The nanobody covered a mostly helical patch on VapC, a tRNA(fMet)-specific endonuclease from Lentisphaerota. That surface mixed hydrophobic side chains with acidic and basic ones, along with backbone groups available for hydrogen bonding.

Target sequence: MKKIFIDTNILLDVLLKRPEFHQAAAHIWADCESGKAEGCISAISLNNLHFIMARKAGKNHAIESVRIVLNIFEVIPLDDKILRLAAELPHKDFEDAIQLFSAVQSKADCIITRDTSHFPKEYLPVISPTDYLQAL

Starting nanobody: EVQLVESGGGLVQTGGSLRLSCTASGSIFSFFSMGWYRQVPGTQYELVAGILFNGVIYYEDSVKGRFTISRDNAKNTLYLQMNSLKPEDTGMYYCAGRLRSTGEKSWGQGTQVTVSS

Computed backbone of the complex, before any changes:
């Protein structure tokens, strides 16, 4: 079974039904929900997901979304080690660095993201949603 | 515990149609997502069609255009309309839903679909 680390934006593509993106994201989500793949996420992703969902769809939908994600995806604990590694990375986006090192610590087989250029490639494969679906 | 009961399976010729039904013993809203899975003996369960928590519909590529998933909330029933059936569609079909309360999948007992040449 392939263990895939899911970028927060993939979850949001589904939750917000983002045009152009939600179909590929829904396929990946369905693979995780059905057990075809083992999906994992950073603990910080839930905080950020709640913030965005509360603004876009209201607090009730935001907490419901958090509960659903918790029921489907493995949450990688955020610890001091991940944070220290993320802080040392020469990178503009701290959340992406936390996601990277969460994926590494969890021994994920790859990171799934639309923003492949935002992740260094020397740690593990970084794969777009369309490339993930083509490799099926 | 909410139970799921499938019906509508059977033997059908290639090119034929079947409609599967899955009725929940309580409110279908007990589930945040529902779907139809199939298993050919000796294989893993495969999600054939699903309705995700926000209403987004998923179809496995081999059934897209031939199968239609739908839900009647008033009847607490999930449907799978299967058209243009092929021998490769033969298998045991299960209705499953994820409970809002626990996140666990609740499964029906399955209904056999057999497509003859």
């Amino acid at each position: 079974m392939k263990k895939i680390f899911i970028d927060t934006n993939i979850l949001l593509d589904v939750l917000l039904k983002r045009p152009e993106f939600h179909q590929a994201a829904a396929h990946i989500w369905a693979d995780c929900e059905s057990g075809k793949a083992e999906g994992c996420i950073s603990a910080i992703s839930l905080n950020n997901l709640h913030f965005i969902m509360a603004r876009k769809a209201g607090k009730n939908h935001a907490i419901e979304s958090v509960r659903i994600v918790l029921n489907i995806f493995e949450v990688i604990p955020l610890d001091d080690k991940i944070l220290r590694l993320a802080a040392e990375l020469p990178h503009k986006d701290f959340e992406d660095a936390i996601q990277l090192f969460s994926a590494v610590q969890s021994k994920a087989d790859c990171i799934i993201t639309r923003d492949t250029s935002h992740f260094p490639k020397e740690y593990l494969p970084v794969i777009s949603p369309t490339d993930y679906l083509q490799a099926l | 515990e909410v139970q799921l009961v499938e019906s509508g399976g059977g033997l059908v010729q290639t090119g034929g149609s079947l409609r599967l039904s899955c009725t929940a013993s309580g409110s279908i809203f007990s589930f945040f997502s529902m779907g139809w899975y199939r298993q050919v003996p000796g294989t893993q369960y495969e999600l054939v069609a699903g309705i995700l928590f926000n209403g987004v519909i998923y179809y496995e590529d081999s059934v897209k255009g031939r199968f239609t998933i739908s839900r009647d909330n008033a009847k607490n029933t999930l449907y799978l309309q299967m058209n243009s059936l092929k021998p490769e569609d033969t298998g045991m079909y299960y209705c499953a839903g994820r409970l809002r309360s626990t996140g666990e999948k609740s499964w029906g007992q399955g209904t056999q679909v057999t497509v003859s040449s």

The complexes were modeled, so every structure and binding outcome here is a prediction rather than a measurement. Residues are numbered sequentially along each chain, not by an antibody scheme, and each mutation was made in the nanobody that was then the running best.

## Mutant 1: p.Phe53Val

In CDR2, Phe53 lay against the target's Leu15, Trp29 and Ile68. With valine there, the nanobody ended up with better predicted binding, and this became the running best. Valine kept all three partners, suggesting that a smaller hydrophobic group fitted more comfortably. Next door, the binder's Asn54 moved its hydrogen bond from the backbone of target Val14 to that of Leu15.

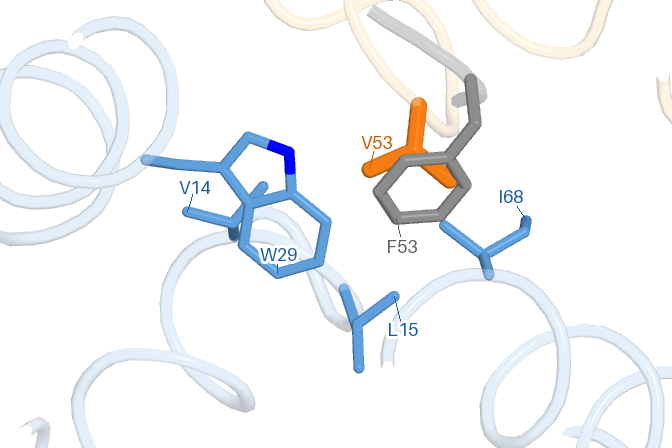
Close-up of p.Phe53Val, with the old side chain gray, the new one orange, and target Val14, Leu15, Trp29 and Ile68 blue. These views use one predicted model apiece and draw its polar contacts as dashes; the discussion ignores those that don't recur across predictions.

## Mutant 2: p.Gly103Pro

Gly103 in CDR3 only grazed target Asn71. Per the model, binding moved downward with proline. The glancing contact remained, but binder Leu52 lost touch with target Ala26. Proline may have restricted a loop that benefited from glycine's flexibility.

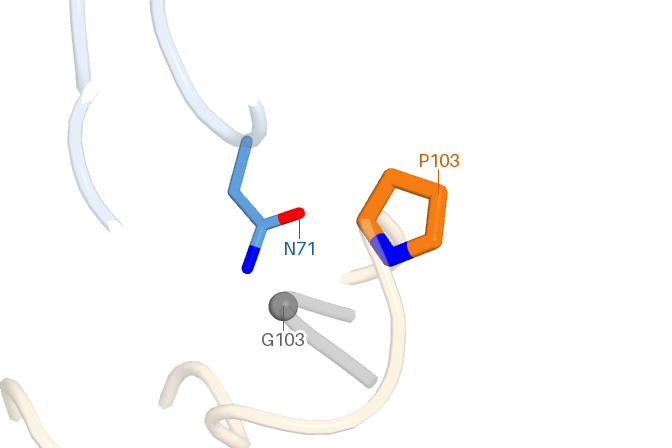
The p.Gly103Pro site beside target Asn71.

## Mutant 3: p.Leu52Arg

CDR2's Leu52 rested on target Ala26. Set against the running best, the arginine mutant was predicted to be a far weaker binder. It could not be placed reliably, perhaps because a long, charged side chain suited this spot less well than leucine's nonpolar shape.

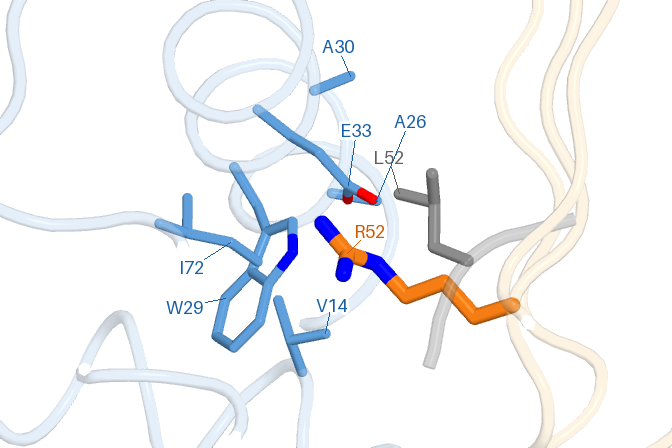
The p.Leu52Arg mutant laid onto the earlier pose, near target Ala26, Trp29, Ala30 and Glu33.

## Mutant 4: p.Leu52Ser

The same leucine, next to target Ala26, became a small, polar serine. This shifted predicted binding very unfavorably, and again no dependable pose emerged. Together, the two replacements suggested that leucine's size and hydrophobicity mattered.

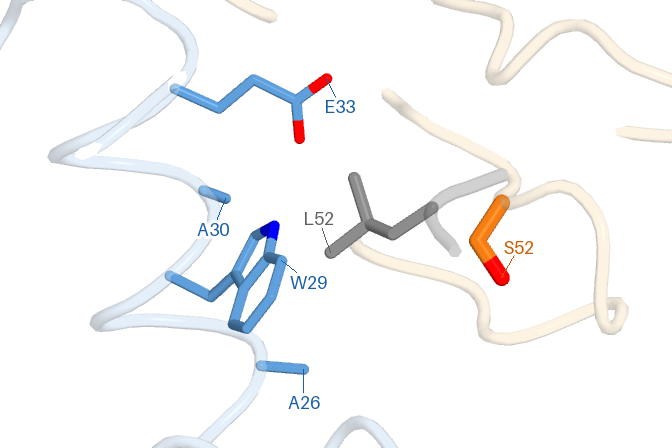
The p.Leu52Ser mutant laid onto the earlier pose, with target Ala26, Trp29, Ala30 and Glu33.

## Mutant 5: p.Arg98Asn

Arg98 in CDR3 lay along target Glu33, forming a salt bridge with its side chain and a hydrogen bond with its backbone. With asparagine, the nanobody ended up binding far worse in the model. Asn98 still hydrogen-bonded to Glu33 and touched target Ile68, but a short, neutral amide apparently could not replace the charge pair.

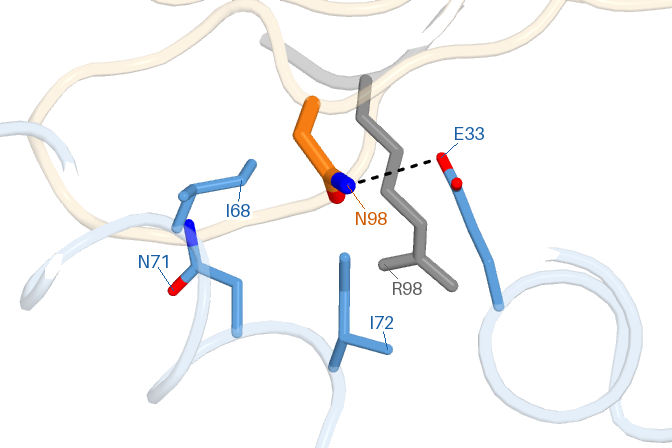
The p.Arg98Asn site with target Glu33, Ile68, Asn71 and Ile72.

## Mutant 6: p.Val53Thr

The binder's Val53 contacted target Leu15, Trp29 and Ile68. With threonine, modeled binding fell below the running best. Of those partners only Trp29 remained, and new contacts elsewhere in CDR2 did not compensate. Threonine resembles valine in shape, so its hydroxyl was the likely misfit among these hydrophobic neighbors.

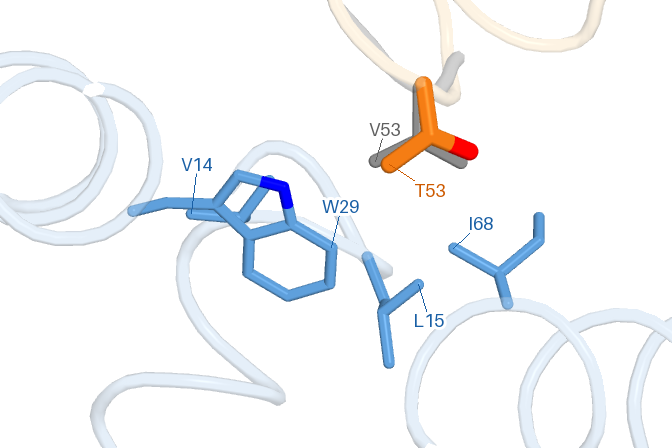
The p.Val53Thr site among target Val14, Leu15, Trp29 and Ile68.

## Mutant 7: p.Tyr58Gly

Tyr58 in CDR2 leaned on target His27 and Ala30. The glycine mutant was a much weaker predicted binder, with no trustworthy pose. Removing the ring probably took away a broad packing surface against this helix.

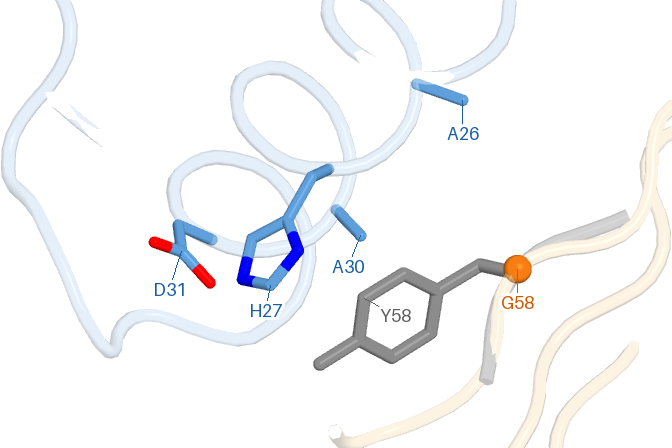
The p.Tyr58Gly mutant overlaid on the earlier pose, with target Ala26, His27, Ala30 and Asp31.

## Mutant 8: p.Lys105Glu

CDR3's Lys105 made only light contact with target Glu33 and Ser34. Placed in the running best, glutamate shifted computed binding sharply for the worse. The complex could not be modeled with confidence, but repulsion from Glu33 was a plausible cause.

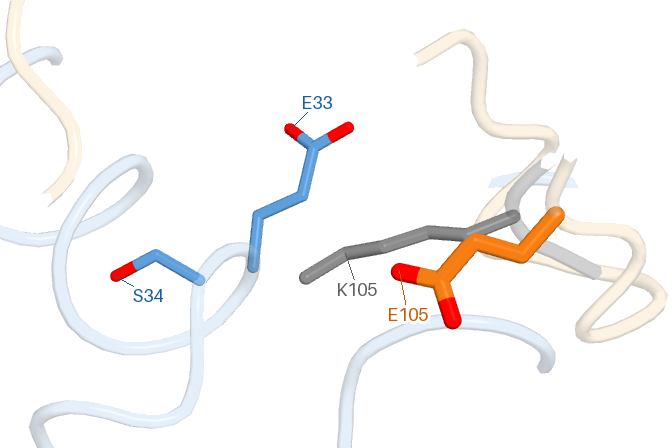
The p.Lys105Glu mutant overlaid on the earlier pose, beside target Glu33 and Ser34.

## Mutant 9: p.Tyr58Arg

Here arginine replaced the tyrosine that covered target His27 and Ala30. The nanobody ended up with far worse predicted binding and no settled pose. Since neither glycine nor a long, charged chain could stand in, the flat aromatic ring seemed important.

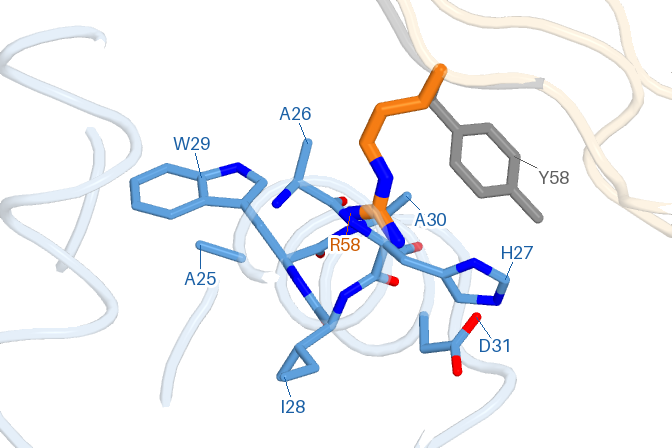
The p.Tyr58Arg mutant laid onto the earlier pose, along target Ala25 through Asp31.

## Mutant 10: p.Phe29Ser

Phe29 in CDR1 had no consistent contact with the target. Per the model, binding rose greatly with serine, and this mutant, still carrying p.Phe53Val, became the running best.

Ser29 made no lasting contact either, but the pose shifted. Binder Phe32 gained target Leu15, His61 and Glu64 while leaving Ile72. Binder Ser33 lost its hydrogen bond to target Glu33, and binder Leu52 left target Ala26. The benefit therefore looked indirect, perhaps because removing a bulky ring let CDR1 settle differently.

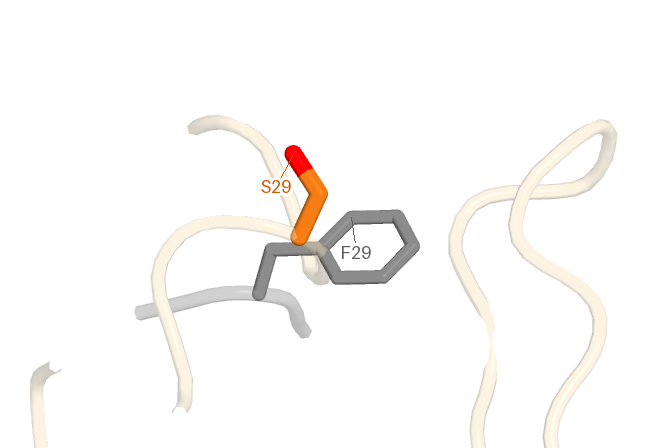
The p.Phe29Ser site, with no target residue close enough to be drawn.

## Mutant 11: p.Phe32Leu

CDR1's Phe32 now nestled among target Leu15, His61, Glu64, Ser65 and Ile68. Against the new running best, the leucine mutant was a far weaker binder in the model. Leu32 reached only Glu64, suggesting that hydrophobicity alone was insufficient and that the ring's breadth was needed to span this site.

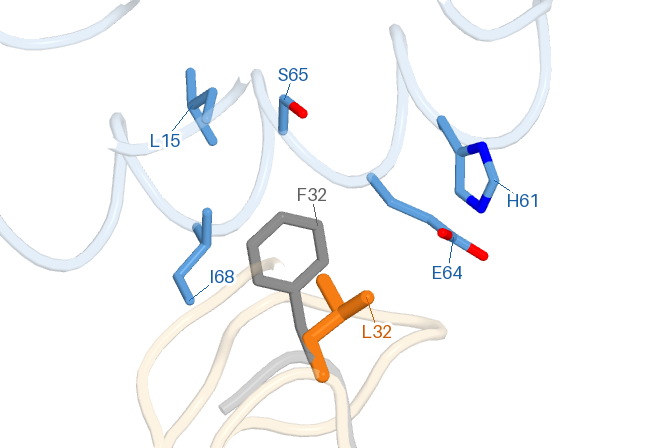
The p.Phe32Leu site among target Leu15, His61, Glu64, Ser65 and Ile68.

## Mutant 12: p.Leu52Val

In the shifted pose, binder Leu52 merely brushed target Val14. Introducing valine had a strongly unfavorable effect on predicted binding. Val52 brushed the same residue, but binder Phe32 lost target His61, Glu64 and Ser65. Leucine's particular shape may have supported the neighboring loop in a way that even another hydrophobic residue could not.

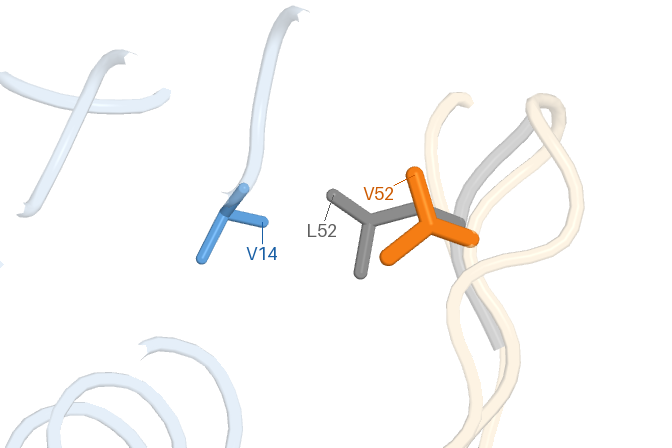
The p.Leu52Val site near target Val14.

## Mutant 13: p.Asn54Thr

Asn54 in CDR2 hydrogen-bonded to the backbone of target Val14 and Leu15. With threonine, predicted binding ended up far worse. Thr54 only skimmed those residues and target Lys17, while binder Phe32 lost target Leu15, His61 and Ser65. The shorter, branched side chain probably could not reproduce the amide's bonding geometry.

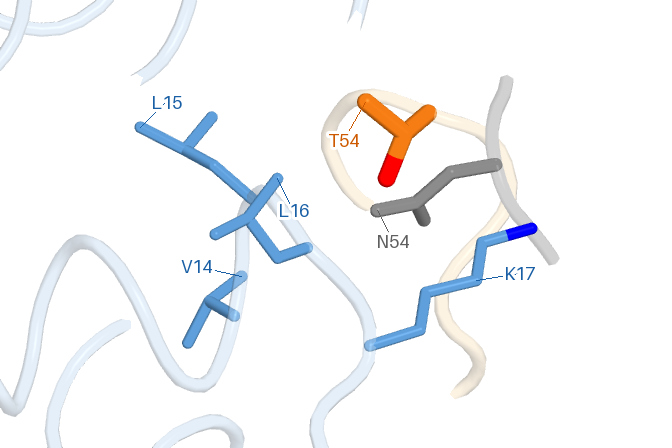
The p.Asn54Thr site with target Val14, Leu15, Leu16 and Lys17.

## Mutant 14: p.Ser101Ala

Ser101 in CDR3 used its backbone to hydrogen-bond with target Arg67. With alanine, modeled binding moved neither clearly up nor down, and the running best kept serine. The bond survived, suggesting that the hydroxyl contributed little.

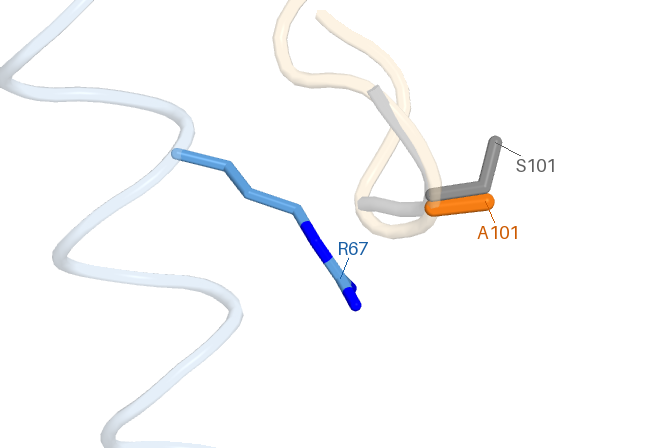
The p.Ser101Ala site beside target Arg67.

## Mutant 15: p.Asn54Gly

This mutation removed the amide that bonded to the backbone of target Val14 and Leu15. The glycine mutant was a weaker predicted binder than the running best. Gly54 held no stable contact, the pose shifted, and binder Phe32 traded target Leu15, His61 and Glu64 for Trp29. Losing the amide again seemed costly, though the contacts did not explain why glycine cost less than threonine.

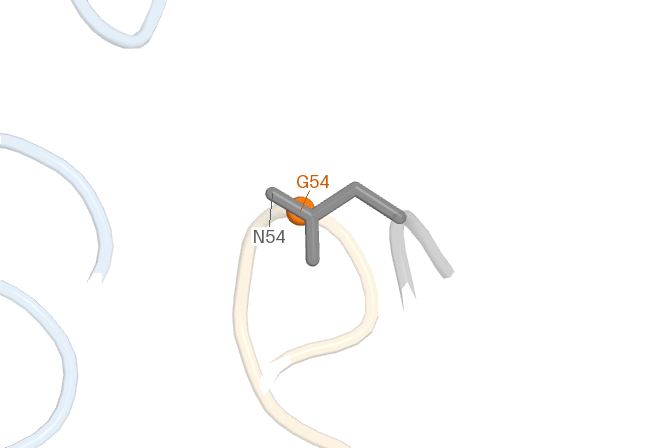
The p.Asn54Gly site, with the old binder laid onto the new pose and no target residue near enough to draw.

## Mutant 16: p.Ser101Asp

Aspartate replaced the serine whose backbone bonded to target Arg67. It left predicted binding about where it was and was not carried forward. The backbone bond persisted and no salt bridge appeared, so this side chain again seemed to matter little.

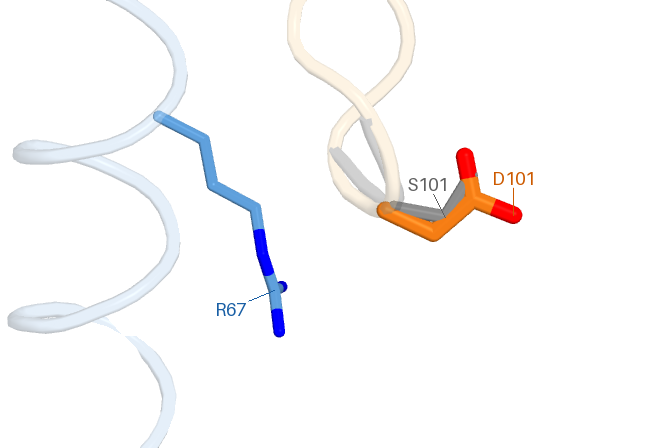
The p.Ser101Asp site beside target Arg67.

## Mutant 17: p.Thr102Trp

Thr102 in CDR3 hydrogen-bonded through its backbone to target Asn71. With tryptophan, the nanobody ended up binding worse in the model. Trp102 kept that bond and added packing against target Arg67, but binder Phe32 exchanged target His61, Glu64 and Ser65 for Trp29. The bulky ring may have gained a local contact at the expense of better ones elsewhere.

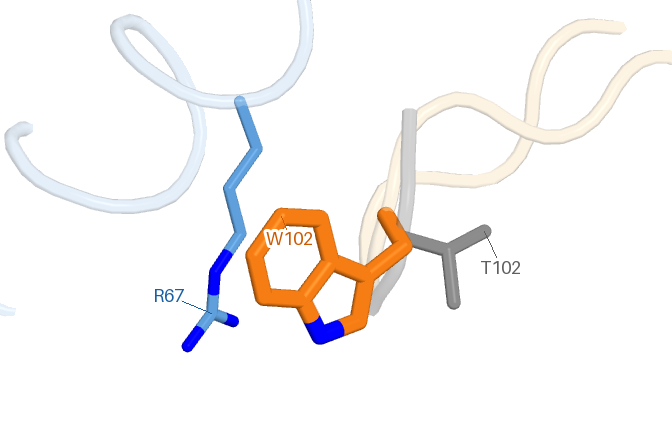
The p.Thr102Trp site beside target Arg67.

## The final design

The overall best carried p.Phe29Ser and p.Phe53Val. It was predicted to bind far better than the starting nanobody, with a confidently modeled interface.

Final sequence: EVQLVESGGGLVQTGGSLRLSCTASGSISSFFSMGWYRQVPGTQYELVAGILVNGVIYYEDSVKGRFTISRDNAKNTLYLQMNSLKPEDTGMYYCAGRLRSTGEKSWGQGTQVTVSS

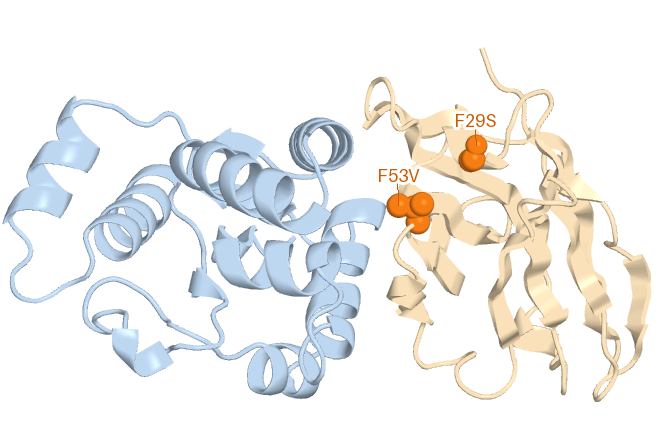
The whole final complex, with the target pale blue, the binder pale orange, and the side chains from p.Phe29Ser and p.Phe53Val as orange spheres.

## What this target wanted

The predictions favored aromatic rings at binder positions 32 and 58, with phenylalanine spanning target Leu15 and the helix from His61 to Ile68, and tyrosine covering target His27 and Ala30. They also favored asparagine at binder position 54 for bonding to the target backbone, and positive charges at 98 and 105, both paired with target Glu33 in the final model. Salt bridges from binder Arg100 and Glu60 to target Glu64 and Lys36, respectively, were present but untested.

Binder positions with little direct contact in the final pose mattered too. The models preferred leucine at 52, serine over phenylalanine at 29 and, when tested before the pose shifted, a compact, nonpolar valine at 53. Position 101 bonded through its backbone and tolerated both alanine and aspartate.

The predictions argued against replacing either key ring or the amide at 54, removing or reversing the charges facing target Glu33, and putting tryptophan at binder position 102 or proline at 103. Even a conservative swap was disfavored when it came with a loss of the binder's Phe32 packing.